Interviewer: What is the target?

Designer: An S100-type calcium-binding protein from the whitefish Coregonus, possibly just one domain of it.

Interviewer: These are the target and the starting antibody Fv, with each chain numbered sequentially.

Target: MAEQHSDLENAINTLVTQFHAAAANNGPTLQTEEFKGLLSSQLPNLVNTGGSEQGLGEVMKQMGVPDGEGITFKHFWGLIQSLATTQYGRLSSEKVSKCDCVLL

Starting Fv: VH: QVQLQESGPGLVEPSGTLSLTCAVSGGSISGLFIWTWVRQTPGTGLEWIGEIFYSESAEYNPSLKSRVTISVDKSKNQFSLKLSSVIAADTAAYYCARWSVYSMALDYWGQGTLVTVSS VL: DIQMTQSPSSLSASVGDRVSITCRASQNILFWLNWYQQKPGKAPKLLINAQGTRASGVPSRVSGSGSGTDFTLTISSLQSEDFATYYCQQFVGIPETFGQGTKVEIK

Predicted complex (target, then binder):
Amino acid sequence: MAEQHSDLENAINTLVTQFHAAAANNGPTLQTEEFKGLLSSQLPNLVNTGGSEQGLGEVMKQMGVPDGEGITFKHFWGLIQSLATTQYGRLSSEKVSKCDCVLL
Amino acid sequence: QVQLQESGPGLVEPSGTLSLTCAVSGGSISGLFIWTWVRQTPGTGLEWIGEIFYSESAEYNPSLKSRVTISVDKSKNQFSLKLSSVIAADTAAYYCARWSVYSMALDYWGQGTLVTVSS
Amino acid sequence: DIQMTQSPSSLSASVGDRVSITCRASQNILFWLNWYQQKPGKAPKLLINAQGTRASGVPSRVSGSGSGTDFTLTISSLQSEDFATYYCQQFVGIPETFGQGTKVEIK
């Protein structure tokens, strides 16, 4: 039985599948290098690391990734929410409340 | 309404394997959810055991990782827990639960099932 | 592991009282903390998620605040149905961890 999905449901499913596709051996977390690859290939225009390890480290810190731990999908979803909030503010010309966004 | 229900043997012998199934009804196991096992004892409180995606990618509590497997049965709309080499300290109430991207939390829980490890 | 420490372990209060429960993380977890309520013989149930959103059916007298390492659940006017044990949970580190619980008894 084929399941029909809206464009928005498909977009969110794509986030899940792209996250897992970036993980070697279908692991549950991304190593830093895998995460860098995901950002550069899938989010090059929305996430700016300055092309440096320091910039990537700042993104991971803003996502709440504990030192020495891999990136979970829950961290990644948090980043997506932050990006969506930022894009909403830009497109609507309205101020977006900082209280509603993790990545300040 | 999504509902989760644990099932499995309530008594397991030491050194045996604890095996539980969580049946999901009122919704699909596929989608934007992470399927989770949590256990509870009066002494240790709530303990996260691990979680699994529909894709079968799984993450486990490091303290249990050598003994635990979580699996998905897509055709039965179920996920399961196996914990091998059980000891008395594994006696607990076991809950299945759903993590949702929408709530970013464990928003639905099963009623729980008590598993006793006793000879 | 990220340790979650709740205070107090238990409290007794009267209907109508304002009560607060604190949860402290052993390291910065930003705001990635959920609150759950558990009544005797029942599974935990979600109260407030990390975004401060109350779960369906949770009254407005229940609210959460805090970030970083210090978090507070507040019940502004305690009711008889609030008699339960409350747990915080972080989900930013692996393993995910819960506080030890705070039992609220109505006196």

Where is the site, and how do we tell the chains apart?

Designer: It covers helical residues such as I12, H20, K74 and W77, and loop residues such as N26 and G64. Antibody residues are labelled heavy or light; the rest are the target's. Every structure and binding effect here is computed, not measured. Each candidate is compared with the parent, the best design so far.

Interviewer: Is heavy W99->Q + light Q27->F a weaker or stronger partner?

Designer: Far weaker, the prediction says, with no reliable pose. Heavy W99 lies against K74 in the parent, while light Q27 only grazes P66. Losing the ring beside that lysine may matter, but the mutations come together.

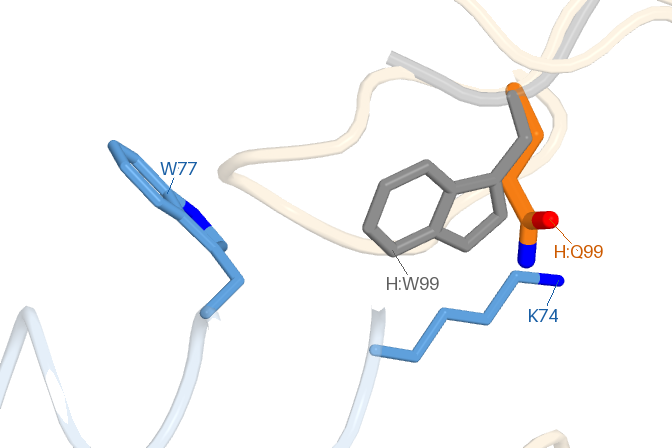
Heavy W99->Q overlaid on the parent's pose near K74 and W77, with the old side chain gray, the new orange and target residues blue. Each close-up shows one of several predicted models, with close polar atoms joined by dashes; the text follows the consensus of the predictions, so the two can differ.

Interviewer: I'm curious whether heavy F53->V + light V92->W holds the target more firmly.

Designer: No, far less firmly in the model, which cannot place it with confidence. Valine may be too short to reach H20 and F73 as heavy F53 does. Tryptophan may crowd the spot where light V92 meets G64 and its backbone hydrogen-bonds to H75.

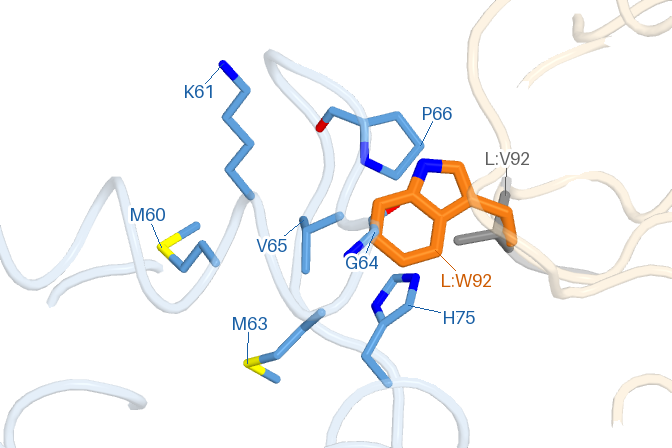
Light V92->W overlaid on the parent's pose near G64, P66 and H75.

Interviewer: Is binding better after light L30->M + light G93->R?

Designer: No, it is predicted to be much worse, without a dependable pose. Light L30 rests on G64, and light G93 skims P66 and E69. Arginine may not fit where glycine sits.

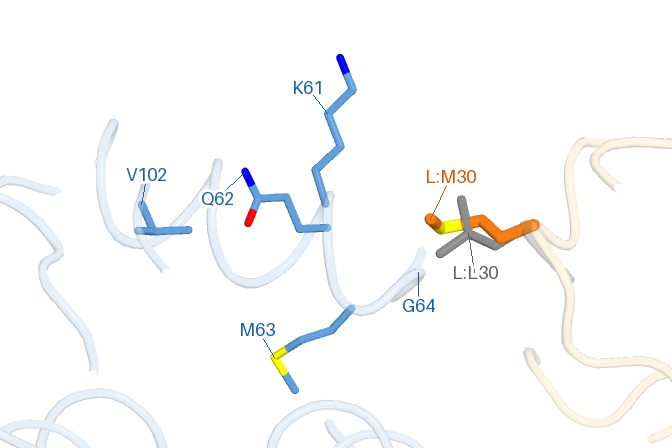
Light L30->M near Q62, M63 and G64.

Interviewer: Predict how heavy M104->I + light G93->L affects complex formation.

Designer: It is predicted to be strongly disfavoured, and the pose is uncertain. Heavy M104 normally contacts W77 and Q81. Again light G93 acquires bulk, which hints at limited room, though the branched isoleucine could also contribute.

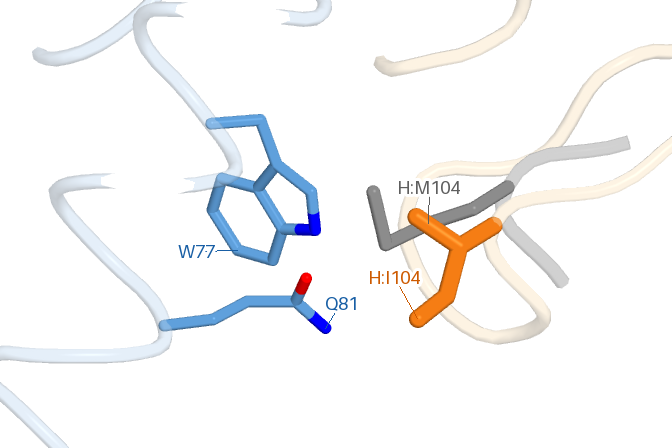
Heavy M104->I near W77 and Q81.

Interviewer: Does heavy W99->Q + light I94->S gain or lose affinity?

Designer: It loses a great deal of predicted affinity, with no trustworthy pose. Both mutations remove nonpolar surface, against K74 and T72 respectively. Light I94 also hydrogen-bonds to E69 through its backbone.

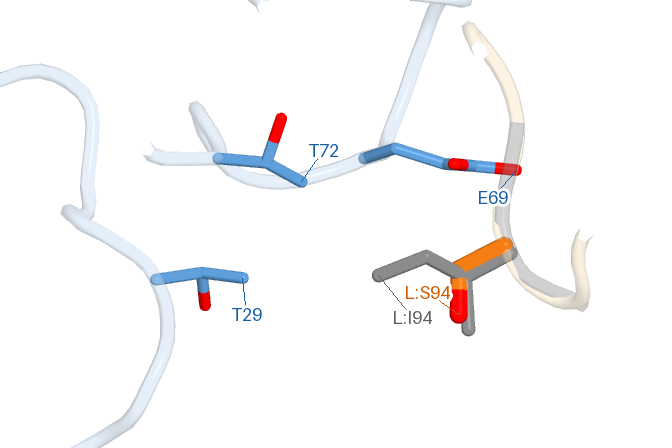
Light I94->S overlaid on the parent's pose near T29, E69 and T72.

Interviewer: Imagine the parent with heavy E51->H + light I94->E. How does affinity compare?

Designer: It is computed to be far lower, and no clear pose emerges. Heavy E51 forms a salt bridge with K74 that histidine cannot replace, and the new glutamate may repel E69.

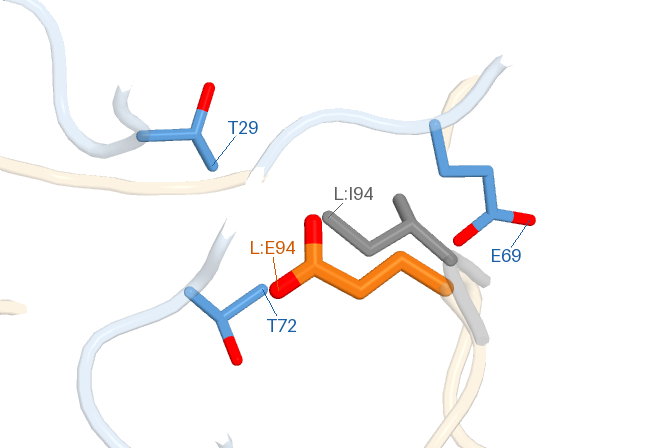
Light I94->E near T29, E69 and T72.

Interviewer: Is heavy F53->M + heavy S55->H weaker or stronger?

Designer: Apparently neither, as modelled. Methionine keeps H20 and F73 and adds V16, while histidine leans on H20 without serine's hydrogen bond. Elsewhere, bonds to the N26 and M63 backbones disappear, as does heavy V101's contact with F73. Gains and losses may cancel.

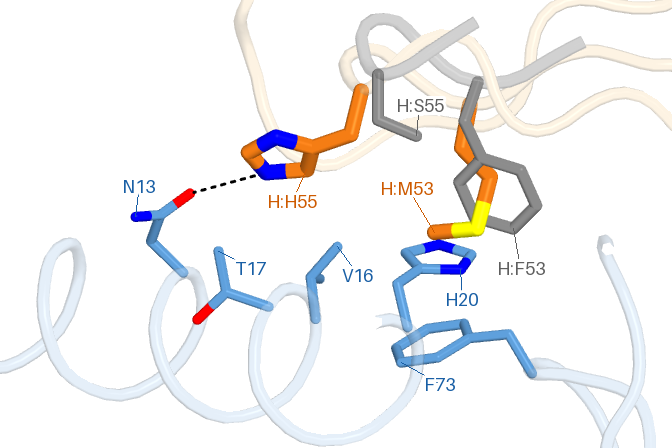
Heavy F53->M + heavy S55->H near V16, H20 and F73.

Interviewer: Does heavy L32->M + light W32->Y leave the target more firmly bound?

Designer: Yes, by prediction, and it becomes the parent. Methionine keeps leucine's contacts with I12 and N13. Tyrosine preserves the hydrogen bond to the M63 backbone and sits against H75 rather than G78. The smaller ring may fit better, though either mutation could be responsible.

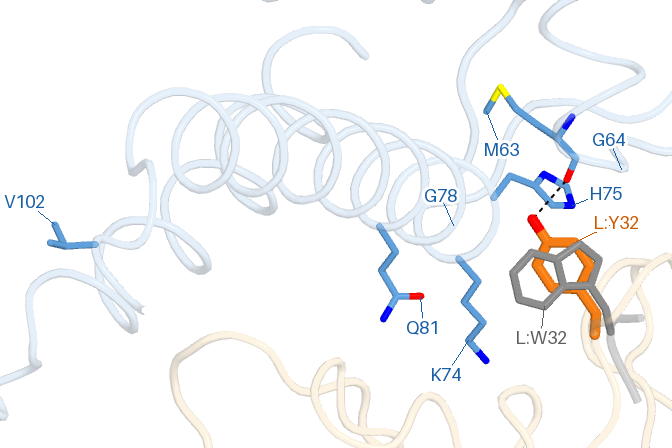
Light W32->Y near M63, H75 and G78.

Interviewer: Is binding better after heavy S28->N + heavy S57->F, or not?

Designer: Not better; it is predicted to be worse. Asparagine merely brushes E3. Phenylalanine touches H20 and N26 but gives up serine's hydrogen bonds to the N26 and G27 backbones, suggesting this loop suits a small hydroxyl. Heavy S55 also loses its bond to N26, and heavy I34 leaves K74.

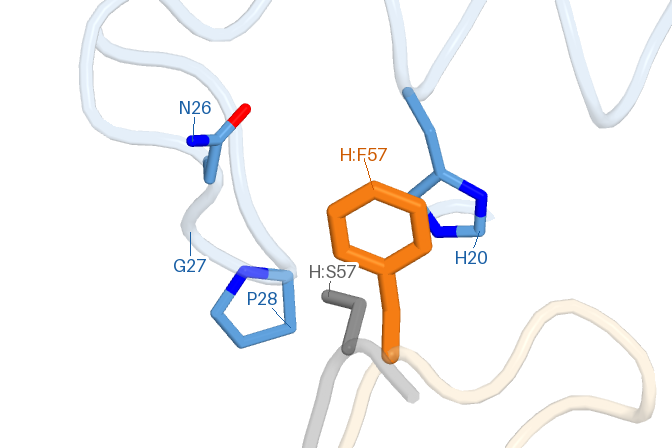
Heavy S57->F near H20, N26 and G27.

Interviewer: What does heavy S55->T + light Q51->R do to complex formation?

Designer: It is predicted to favour it, so both mutations carry forward. Threonine retains the backbone bond to N26 and both hydrogen-bonds to and nestles against H20, which heavy S57 now touches too. The longer arginine turns a glancing contact with Q81 into a hydrogen bond. Either or both may help.

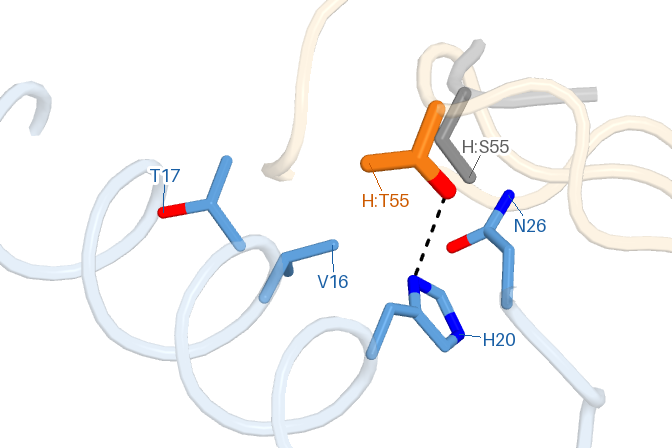
Heavy S55->T near H20 and N26.

Interviewer: Tell me whether heavy G31->R + light Y32->V gains or loses affinity.

Designer: It loses heavily in the prediction. Arginine reaches H5 and touches N13, but glycine's backbone bond to N13 is gone. Valine, probably too short, drops tyrosine's hold on M63 and H75, and light V92 slips off G64.

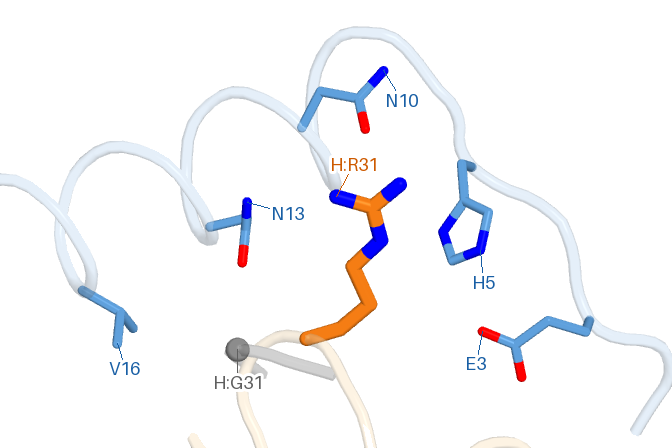
Heavy G31->R near H5 and N13.

Interviewer: Suppose only heavy E56->N + heavy M104->F differ from the parent. How does affinity compare?

Designer: It is expected to be lower. Heavy position 56 still just skims N26, and phenylalanine meets W77 as methionine does. The contacts don't explain the drop.

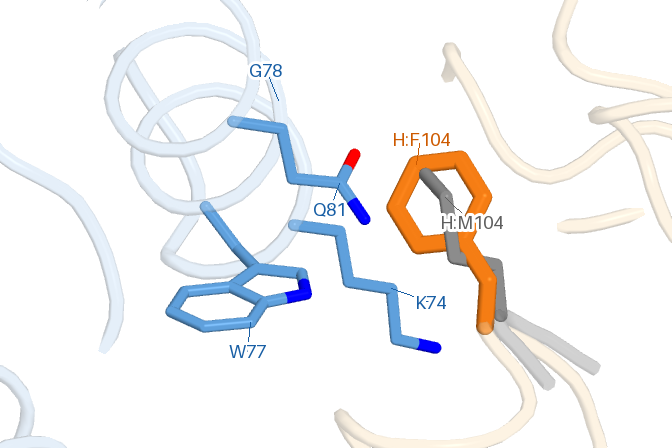
Heavy M104->F near W77 and Q81.

Interviewer: Is light L30->I + light E96->R a weaker or stronger partner?

Designer: Much weaker, it appears from the model, which finds no convincing pose. Isoleucine is a modest change beside G64. Arginine replaces a salt-bridge partner of K74 with a like charge, the likelier cause.

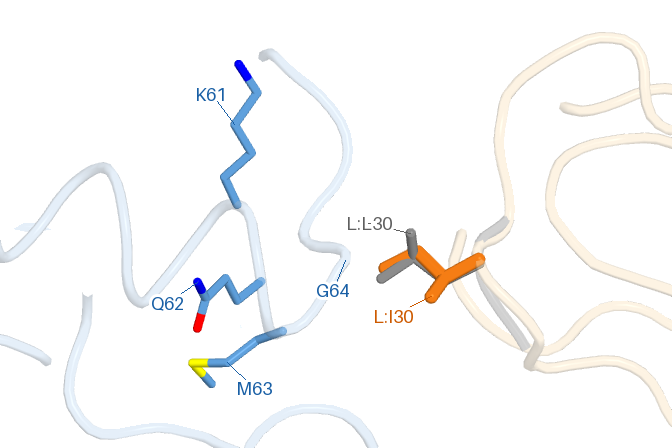
Light L30->I overlaid on the parent's pose near M63 and G64.

Interviewer: Is the target held more firmly with heavy T55->S + heavy W99->Q?

Designer: No, far less firmly, by computation. Serine keeps only the hydrogen bond to H20. Glutamine bonds to K74, and heavy M32 and heavy M104 gain contacts, but heavy I34 leaves K74 and heavy V101 stops resting against I12 and W77. The tryptophan may brace its neighbours.

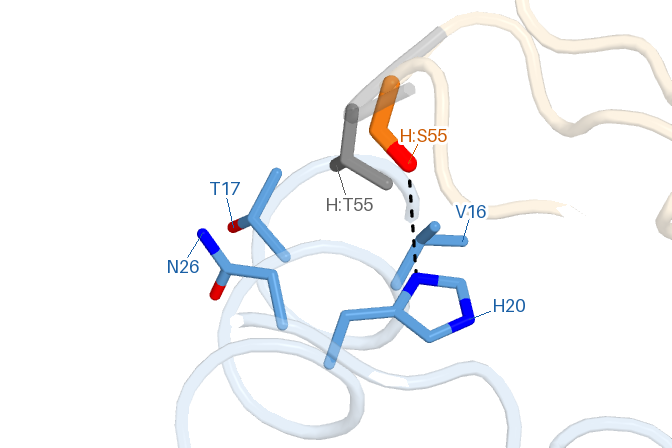
Heavy T55->S near H20 and N26.

Interviewer: Is binding better after light L30->D + light Y32->R?

Designer: No, predicted binding is worse. Arginine keeps tyrosine's contacts and adds a bond to the H75 backbone. Aspartate, however, abandons G64 and hardly reaches Q62 and M63, while heavy S57 loses its bond to G27. Leucine's missing nonpolar contact may outweigh the gain.

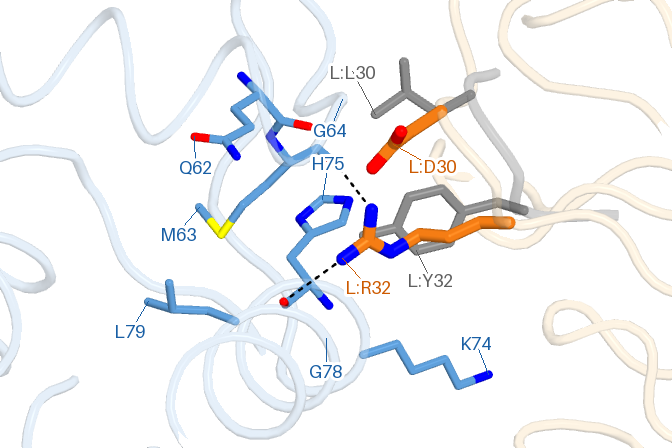
Light L30->D + light Y32->R near M63, G64 and H75.

Interviewer: Predict the effect of heavy W99->D + light Y32->T on the complex.

Designer: Its formation is predicted to be strongly disfavoured. Aspartate gains a salt bridge with K74, and heavy M32 and heavy M104 again add contacts. Yet heavy I34 leaves K74, and heavy V101 loses I12 and its bond to W77. Threonine, like valine, makes no lasting contact. Both positions seem to need size.

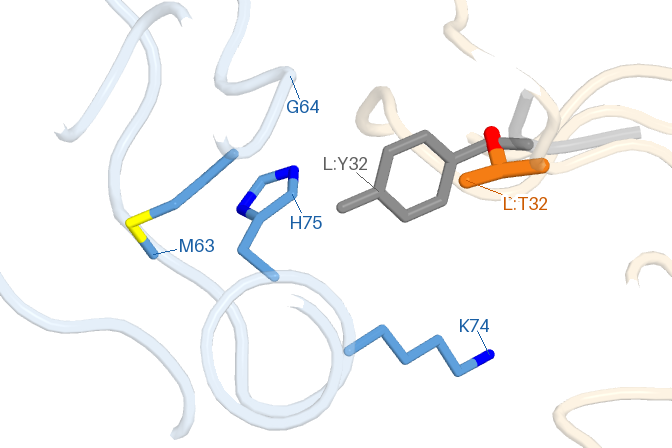
Light Y32->T near M63 and H75.

Interviewer: Does heavy M32->H + heavy E56->Y gain or lose affinity?

Designer: Neither; predicted affinity is about unchanged. Histidine keeps E9 and I12 and bonds to N13, while tyrosine settles against H20 and N26. Perhaps offsetting this, heavy T55 loses its bond to H20, and heavy S57 loses H20 and G27.

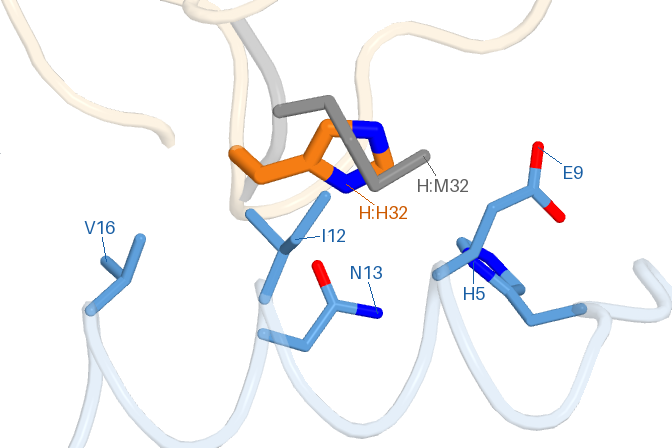
Heavy M32->H near E9, I12 and N13.

Interviewer: Which design is best overall?

Designer: The one carrying heavy L32->M + heavy S55->T + light W32->Y + light Q51->R. It is predicted to bind far better than the start, with a confidently modelled interface.

Final Fv: VH: QVQLQESGPGLVEPSGTLSLTCAVSGGSISGMFIWTWVRQTPGTGLEWIGEIFYTESAEYNPSLKSRVTISVDKSKNQFSLKLSSVIAADTAAYYCARWSVYSMALDYWGQGTLVTVSS VL: DIQMTQSPSSLSASVGDRVSITCRASQNILFYLNWYQQKPGKAPKLLINARGTRASGVPSRVSGSGSGTDFTLTISSLQSEDFATYYCQQFVGIPETFGQGTKVEIK

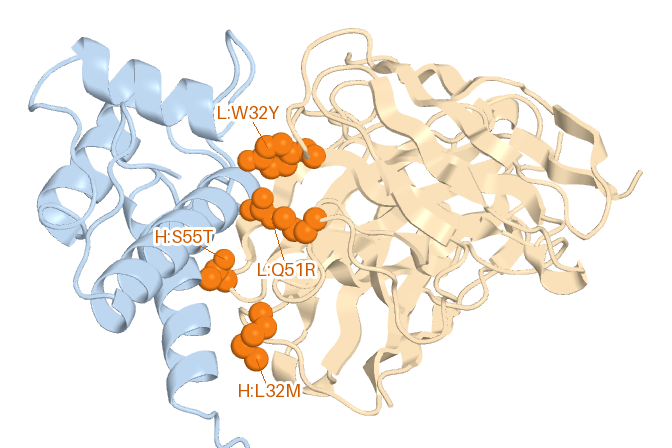
The final complex, with the target pale blue, the binder pale orange and changed side chains as orange spheres.

Interviewer: What does this target want from a binder?

Designer: The predictions favour surrounding K74 with acids at heavy E51 and light E96, and nonpolar side chains at heavy I34, heavy W99 and light F91. They favour nonpolar contact from heavy V101 and heavy M104 at W77, heavy F53 at F73, light L30 and light V92 at G64, and light I94 at T72. Around H20 and N26, small hydroxyls suit heavy positions 55 and 57. The best design also has light Y32 bonding to M63, light R51 reaching Q81 and heavy M32 against I12.

Mutations come in pairs, so individual roles are inferred. Still, the predictions argue against replacing the acids beside K74, shrinking heavy W99 or light Y32, and adding bulk at light positions 92 and 93.